Nanobody designs against Sphingomonas L-rhamnose mutarotase

Target sequence: MTRALFALDLDNDPELIAAYEARHAPGSVWPEIVHDIRQRGYREMEIWRVANRLVMLAEIVPEGLTPSAPELQPIIDQWESEMDAYQRPIASGSPKWLPMTRIFALDEQPAA

Starting nanobody, numbered sequentially along the chain: EVQLVESGGGLVQAGGSLRLSCVASGIALNDIGMAWYRQPPGNERDWVATINDDGTYYADSVKGRFTVSRDNAKNTLYLQMNSLEPEDTATYYCWDSLFSIWGQGTLVTVSS

In silico complex, binder last:
Amino acid sequence: MTRALFALDLDNDPELIAAYEARHAPGSVWPEIVHDIRQRGYREMEIWRVANRLVMLAEIVPEGLTPSAPELQPIIDQWESEMDAYQRPIASGSPKWLPMTRIFALDEQPAA
Amino acid sequence: EVQLVESGGGLVQAGGSLRLSCVASGIALNDIGMAWYRQPPGNERDWVATINDDGTYYADSVKGRFTVSRDNAKNTLYLQMNSLEPEDTATYYCWDSLFSIWGQGTLVTVSS
């Protein structure tokens, strides 16, 4: 399993932040979106927030992600369009969810 | 504008070799995963190879014959295809997992 972390910002508006969280409460994410996430190769996925910053922690199968099934694309597009109301991409011209670089790992340090 | 452009396809005799290139523009090659797929005439698109931060992965039908690699300085993904067989005839596509985008494809025809 490959662990990956991603960052994305929300609009810094408390009402929009609360609404975004409600959209991701248990049972609130559209079933087709959950299905797509699983079939693409995400084994685990969590989204964490501090202020308006989100961090997604994911575990991805060793073979890597695969494209969404073509028949799911319209509902994926609709979900992503609705999420645009909440989200503030950190950089223009990049994916919404930016992969994070690991800059420190304790296990890579010499014994002390 | 984000795009992927494949090149290097053509007509080749069985047992021959080709090297395909996929040049990314508007994005950098990502470490989560870049992949090659192929679509044989009249068939669905099949996974060929993936390169990510953990390594390279291959479909059983191409293991030992195909090698995926990348050159970050040229922002280019490669597929080296050796010992080509008529069954390798297809349009080859590269795929970026972060933007979930495809190139336009490059045709490979392997004659017996």

All structures and binding effects described here are computed predictions, not measurements.

1. Here is how the A28→S, Y57→N and S97→Y candidate fares: it is predicted to bind far worse than the template, the best design so far and at this point the starting nanobody. In the template, Y57 of CDR2 rests against target P62 and E63 and hydrogen-bonds to the P62 backbone. S97 of CDR3 meets target L65, while A28 of CDR1 makes no lasting contact. The candidate has no reliable pose, so the loss cannot be traced to one edit.

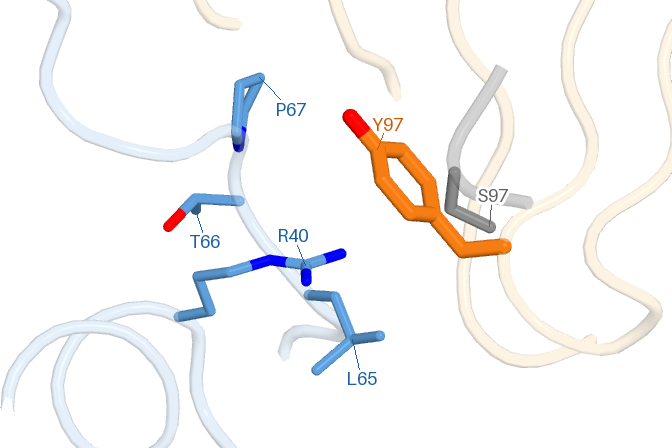
S97→Y near target L65, T66 and P67, with the old side chain gray, the new one orange and target residues blue. These views use one predicted model apiece and draw its polar contacts as dashes; a bond that most other predictions lack is treated as absent in the text.

2. The modelled interface after W95→K is plausibly much less stable. W95, in CDR3, lies along target L65, T66 and P67. Lysine replaces its broad, rigid ring system with a flexible, charged chain that probably cannot cover this largely nonpolar stretch. The candidate's position on the target is uncertain, and W95 stays.

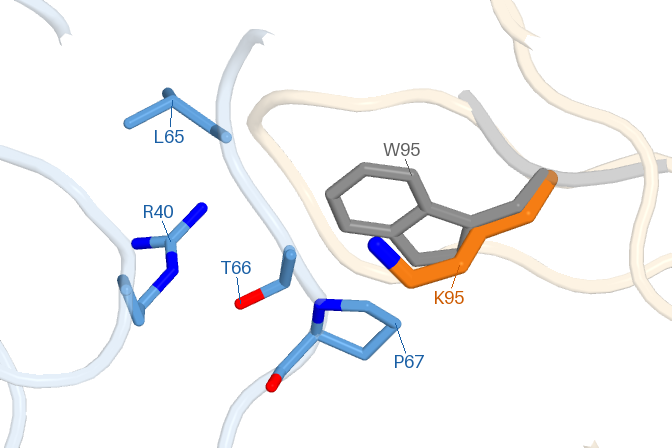
W95→K beside target R40, L65, T66 and P67.

3. Should the binder carry S97→Y and L98→P, its predicted affinity falls sharply. These CDR3 neighbors serve different patches: S97 touches target L65, and L98 sits against target F6 and P99. Proline shortens the side chain and constrains the backbone, which could disturb both contacts, but no dependable pose emerges to confirm this.

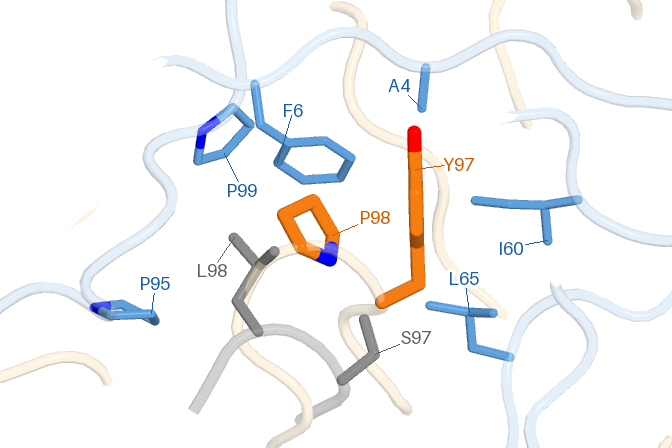
S97→Y and L98→P near target F6, L65 and P99.

4. It seems from the prediction that the N52→F, Y57→R and L98→P candidate binds less strongly than the template. N52, in CDR2, only grazes target P62 and G64, and phenylalanine may be too bulky there. The candidate also alters the Y57 contact with target P62 and E63 and again puts proline in place of the leucine facing target F6. Its pose is unresolved, and the effects cannot be separated.

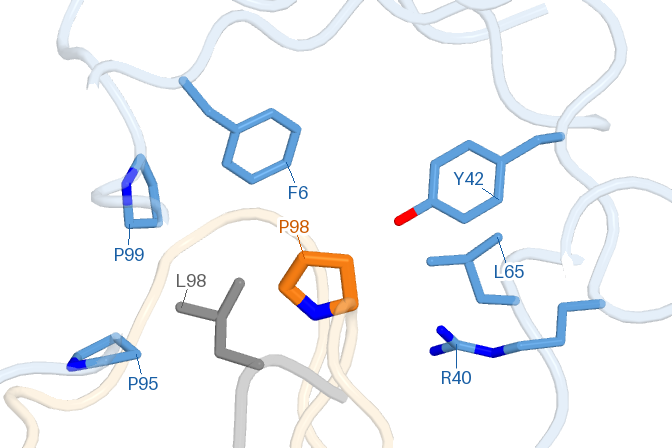
L98→P near target F6, P95 and P99.

5. The verdict on I32→V and S97→L is a much weaker predicted binder. I32, in CDR1, leans on target F6, and valine has a shorter reach. Leucine at 97 might seem a natural partner for target L65, yet the pair yields no convincing pose. Either edit could be responsible.

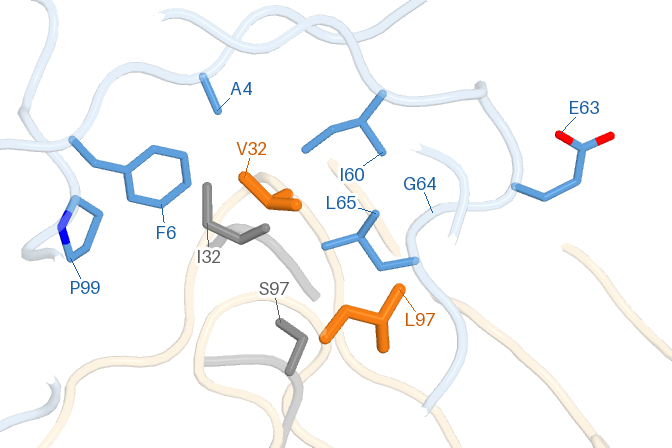
S97→L and I32→V near target F6, G64 and L65.

6. After N52→H, the computed interface is plausibly less stable. Although N52 makes only glancing contact with target P62 and G64, this edit alone leaves the pose in doubt. A ring may fit poorly so close to the target loop, where a compact amide can be accommodated.

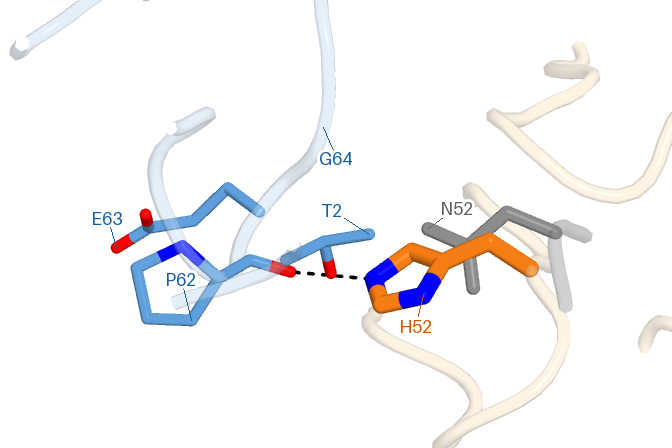
N52→H beside target P62, E63 and G64.

7. If the binder takes Y57→T, W95→Y and L98→Q, its affinity is expected to drop steeply. The edits affect the contacts with target P62 and E63, with target L65 to P67, and with target F6 and P99, respectively. Tyrosine offers less ring surface than tryptophan, and glutamine brings a polar group to a nonpolar patch. Both are possible costs, though the candidate cannot be placed well enough to tell.

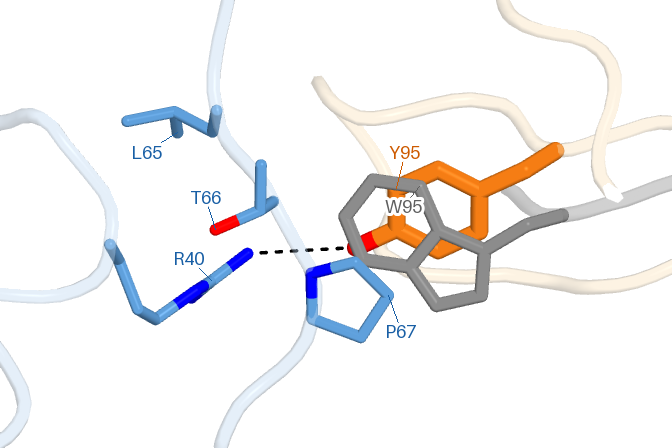
W95→Y beside target L65, T66 and P67.

8. The I32→M, D54→S and W95→D candidate appears, as modelled, to bind far less strongly than the template. D54, in CDR2, hydrogen-bonds to target T2, a bond that the shorter serine may not keep. Methionine reshapes the side chain facing target F6, and aspartate removes the rings covering target L65 to P67. No trustworthy pose results. The loss of W95 is a likely contributor, given candidate 2.

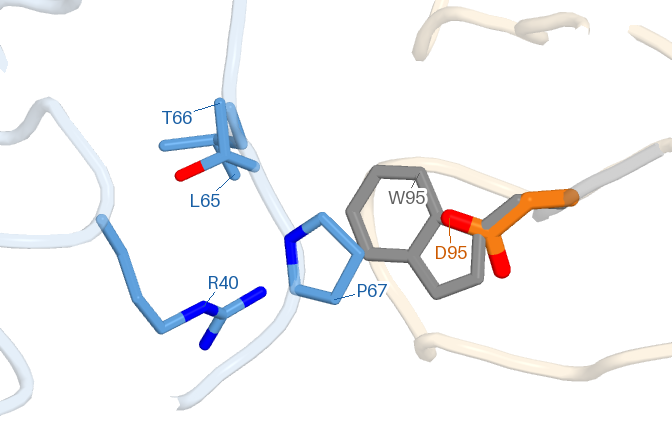
W95→D beside target R40, L65, T66 and P67.

9. For D54→L, W95→Y and L98→M, the prediction is weaker binding. A leucine side chain cannot form the hydrogen bond that D54 makes with target T2, and tyrosine again shrinks the surface offered to target L65 to P67. Methionine preserves nonpolar character next to target F6 and P99, so it looks the mildest change, but the pose is too uncertain to check.

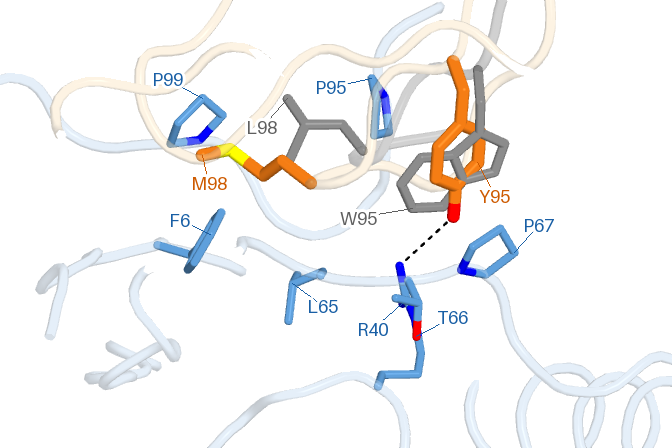
W95→Y and L98→M near target F6, L65, P67 and P99.

10. The predicted interface after N52→L and D54→S is plausibly less stable. Both edits fall in CDR2, where N52 brushes target P62 and G64 and D54 bonds to target T2. The candidate settles into no clear pose. Losing the amide and carboxylate together may leave this loop poorly equipped for the target's polar groups.

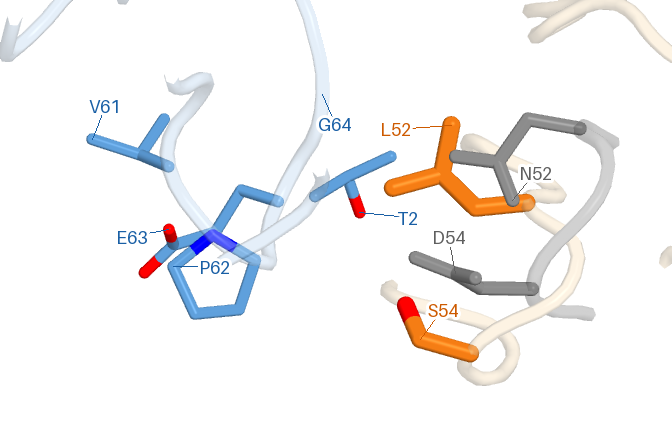
N52→L and D54→S near target T2, P62 and G64.

11. Should the binder carry G26→F, Y57→D and L98→R, its computed affinity falls. G26, in CDR1, has no persistent target contact. Aspartate at 57 would put a negative charge near target E63, and arginine at 98 a positive one against the nonpolar target F6 and P99. Either mismatch could matter, but with no firm pose both remain inferences. The starting nanobody is still the template.

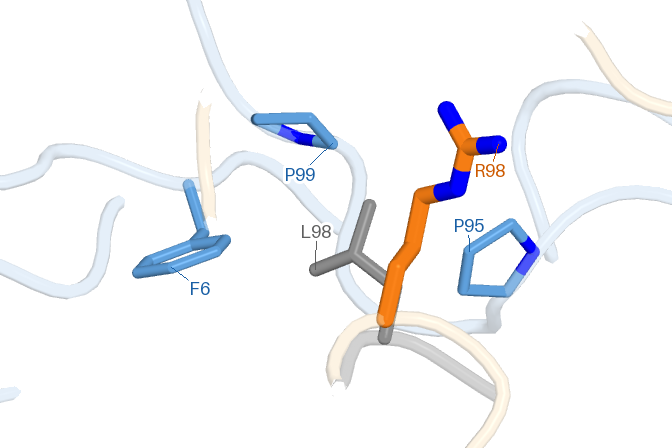
L98→R near target F6, P95 and P99.

12. It seems that the A28→S, S97→Y and F99→N candidate binds far more strongly than the template in the model, and all three edits carry forward. Y97 covers target G64 as well as L65, the residue serine touched. F99, in CDR3, lay against target S94 and P95, whereas N99 meets target P99. Framework W47 gains contact with target E63, and S28 stays clear of the target. Candidate 1 shared two of these edits but kept F99 and changed Y57, so their value apparently depends on the surrounding residues. Perhaps the smaller N99 lets CDR3 settle with Y97 against the target loop.

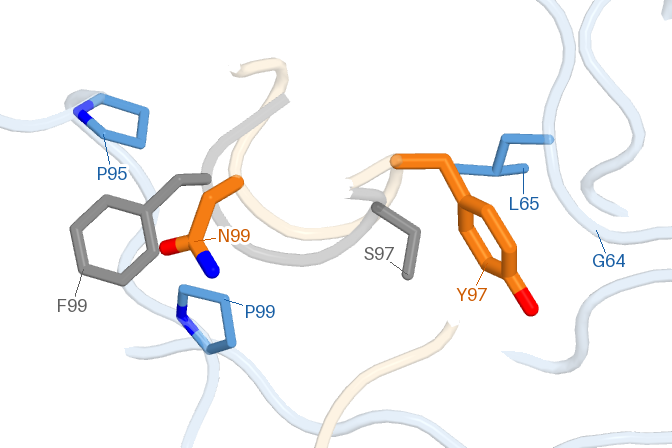
F99→N and S97→Y near target G64, L65, P95 and P99.

13. The result for Y57→N and L98→I is better predicted binding, and this candidate becomes the template. In the previous template, Y57 touched target P62 and E63 without a hydrogen bond. N57 keeps both contacts and bonds to the P62 backbone, while I98 retains leucine's contacts with target F6 and P99. Elsewhere, framework Y37 gains a hydrogen bond to the target L65 backbone, D54 reaches target M1, and N99 loosens from target P99. The added backbone bonds may explain the gain, though neither edit is tested alone. Y57→N also appeared in candidate 1, which again points to context.

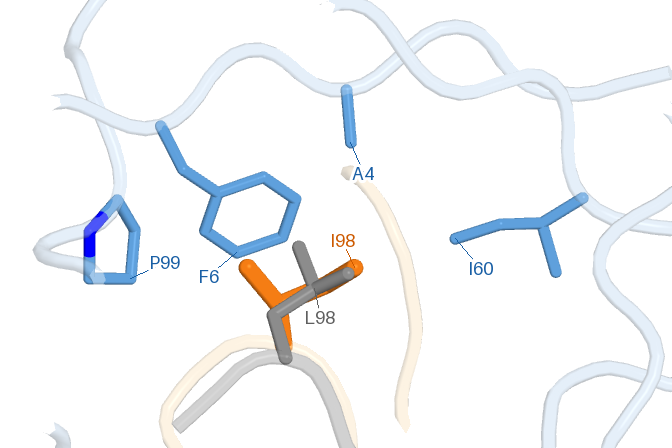
L98→I near target A4, F6, I60 and P99.

14. The modelled interface after I32→L and N99→Y is plausibly much less stable. In this template, I32 has no consistent target contact and N99 only skims target P95 and P99, so the old contacts do not explain the drop. The candidate lacks a reliable pose. Restoring an aromatic ring at 99 may undo the arrangement reached in candidate 12, but I32→L cannot be excluded.

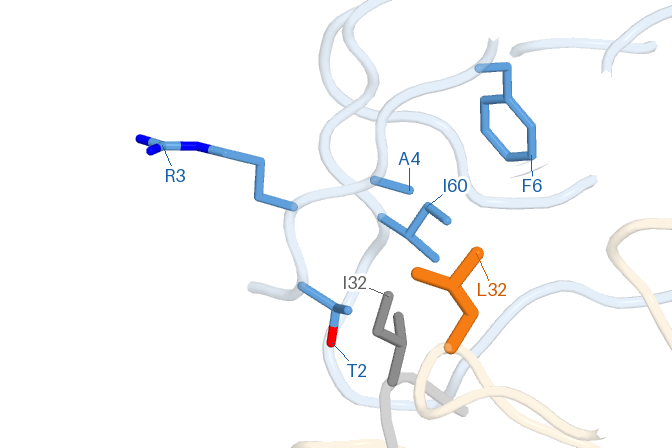
I32→L near target T2, A4, F6 and I60.

15. If the binder takes S100→D, its affinity is predicted to rise, and the edit joins the template. Neither serine nor aspartate at this CDR3 position holds a contact with the target, so direct contacts do not account for the improvement. An effect on loop shape or overall charge is possible.

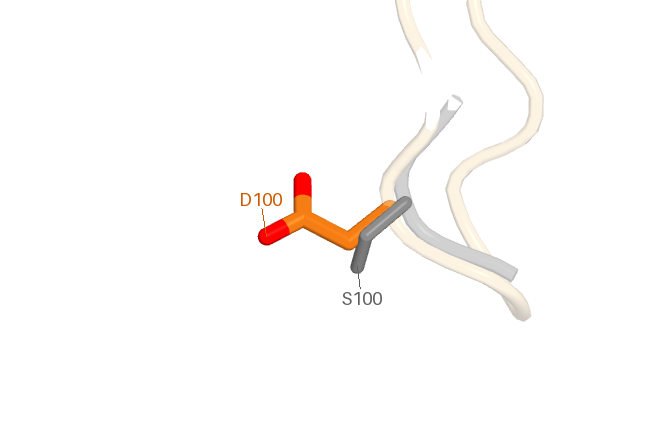
S100→D, with no target residue close enough to be drawn.

16. The N52→Y and D53→G candidate appears in the prediction to bind far less strongly than the template. By now N52 hydrogen-bonds to the target P62 backbone, while its CDR2 neighbor D53 only brushes target T2. Tyrosine probably cannot reproduce that short-range bond, consistent with the earlier losses involving position 52, and glycine may loosen the loop. The candidate's pose is unresolved.

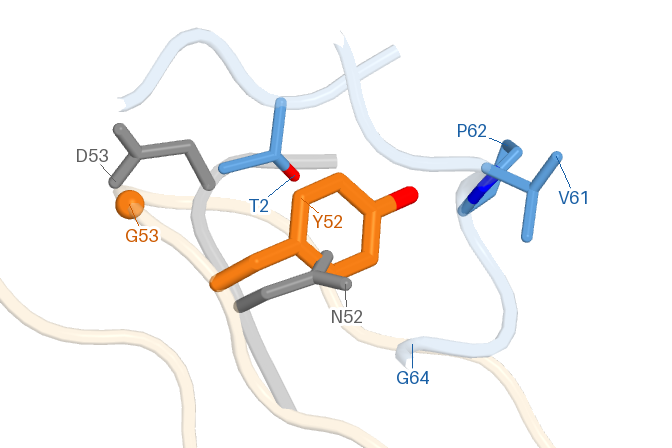
N52→Y and D53→G near target T2, P62 and G64.

17. With N57→K and Y97→F, the forecast is weaker binding. F97 keeps tyrosine's contacts with target I60, G64 and L65. K57 touches target P62 but loses asparagine's bond to that backbone and its contact with target E63. D54 also loses its contact with target M1 and its hydrogen bonds to target T2, although W47 gains a bond to the target E63 backbone. The damage seems to center on CDR2, which suggests N57→K without isolating it.

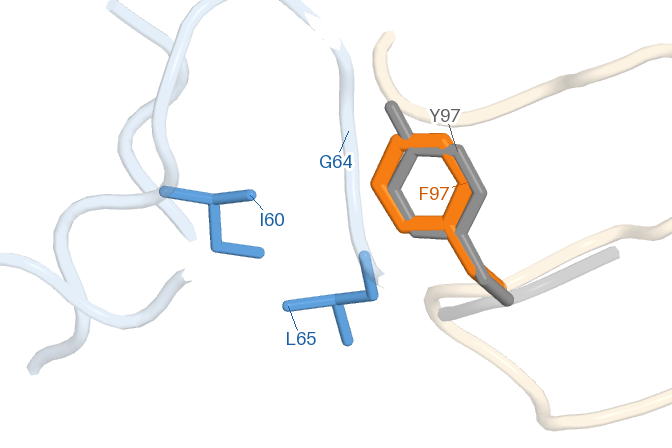
Y97→F beside target I60, G64 and L65.

18. The computed interface after N57→Q and I98→M is plausibly as stable as before, and the template is retained. Q57 rests on target P62 and E63 but lacks the backbone hydrogen bond of N57. M98 keeps the contacts with target F6 and P99 and extends to target A4. A lost bond and added packing may offset each other, or both may matter little.

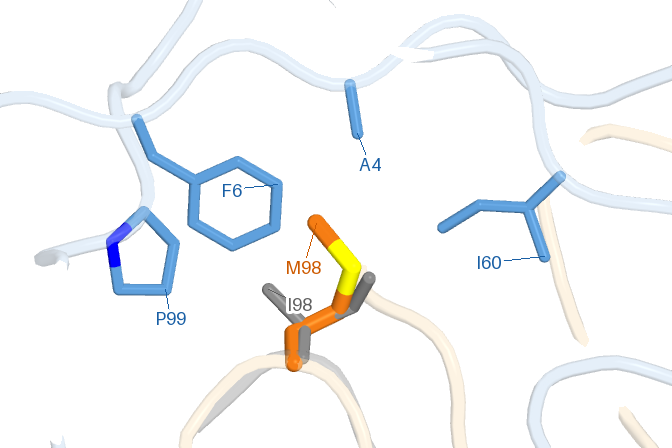
I98→M near target A4, F6 and P99.

19. Should the binder carry I32→Q, D54→T and W95→L, its expected affinity falls sharply. I32 now sits against target T2 and A4, whereas Q32 only grazes target T2 to A4. D54 hydrogen-bonds to the backbones of target M1 and T2 and to the T2 side chain, and touches target M1 and P62. T54 merely rests on T2. L95 scarcely reaches target L65, where tryptophan spanned L65 to P67. A new contact between N52 and target T2 evidently does not make up for these losses, and the edits are dropped.

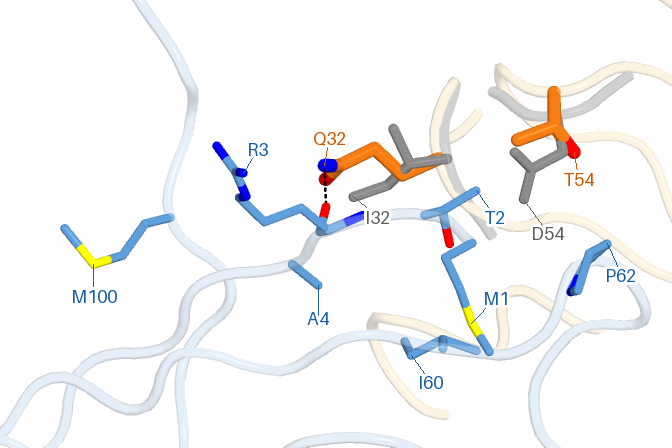
D54→T and I32→Q near target M1, T2, A4 and P62.

The best design is candidate 15, which carries A28→S, Y57→N, S97→Y, L98→I, F99→N and S100→D. It has a confidently modelled interface and is predicted to bind far better than the starting nanobody.

Final sequence: EVQLVESGGGLVQAGGSLRLSCVASGISLNDIGMAWYRQPPGNERDWVATINDDGTNYADSVKGRFTVSRDNAKNTLYLQMNSLEPEDTATYYCWDYINDIWGQGTLVTVSS

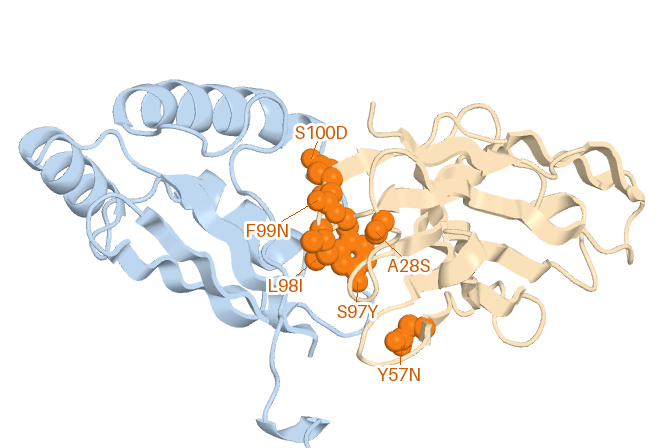
The final complex, with the target pale blue, the binder pale orange and side chains that differ from the start shown as orange spheres.

The predictions favor a binder that grips the target loop from P62 to P67 with both aromatic packing and backbone hydrogen bonds. On the binder, W95 covers target L65 to P67, supported at P67 by framework Y37 and W102. An aromatic ring at 97 covers target I60, G64 and L65, and W47 meets target E63. Compact polar side chains suit the loop's backbone: N52 and N57 bond to target P62 and T50 to target E63, with Y37 adding a bond to target L65.

At the target's N-terminus, the models favor D54 for hydrogen bonds to M1 and T2, and I32 for packing against T2 and A4. Binder position 98 suits a nonpolar side chain facing target F6 and P99, with isoleucine preferred in the final design and methionine apparently tolerated. N99 and D100 are worth keeping despite their lack of firm contacts.

The predictions argue most directly against replacing W95 or putting a ring at 52. They also discourage replacing I32 or D54, a charged residue at 57, proline or a polar residue at 98, and restoring an aromatic ring at 99, though these changes appear only in combinations. Edits are best judged in context, since all three from the first candidate, with its large predicted loss, are present in the final design.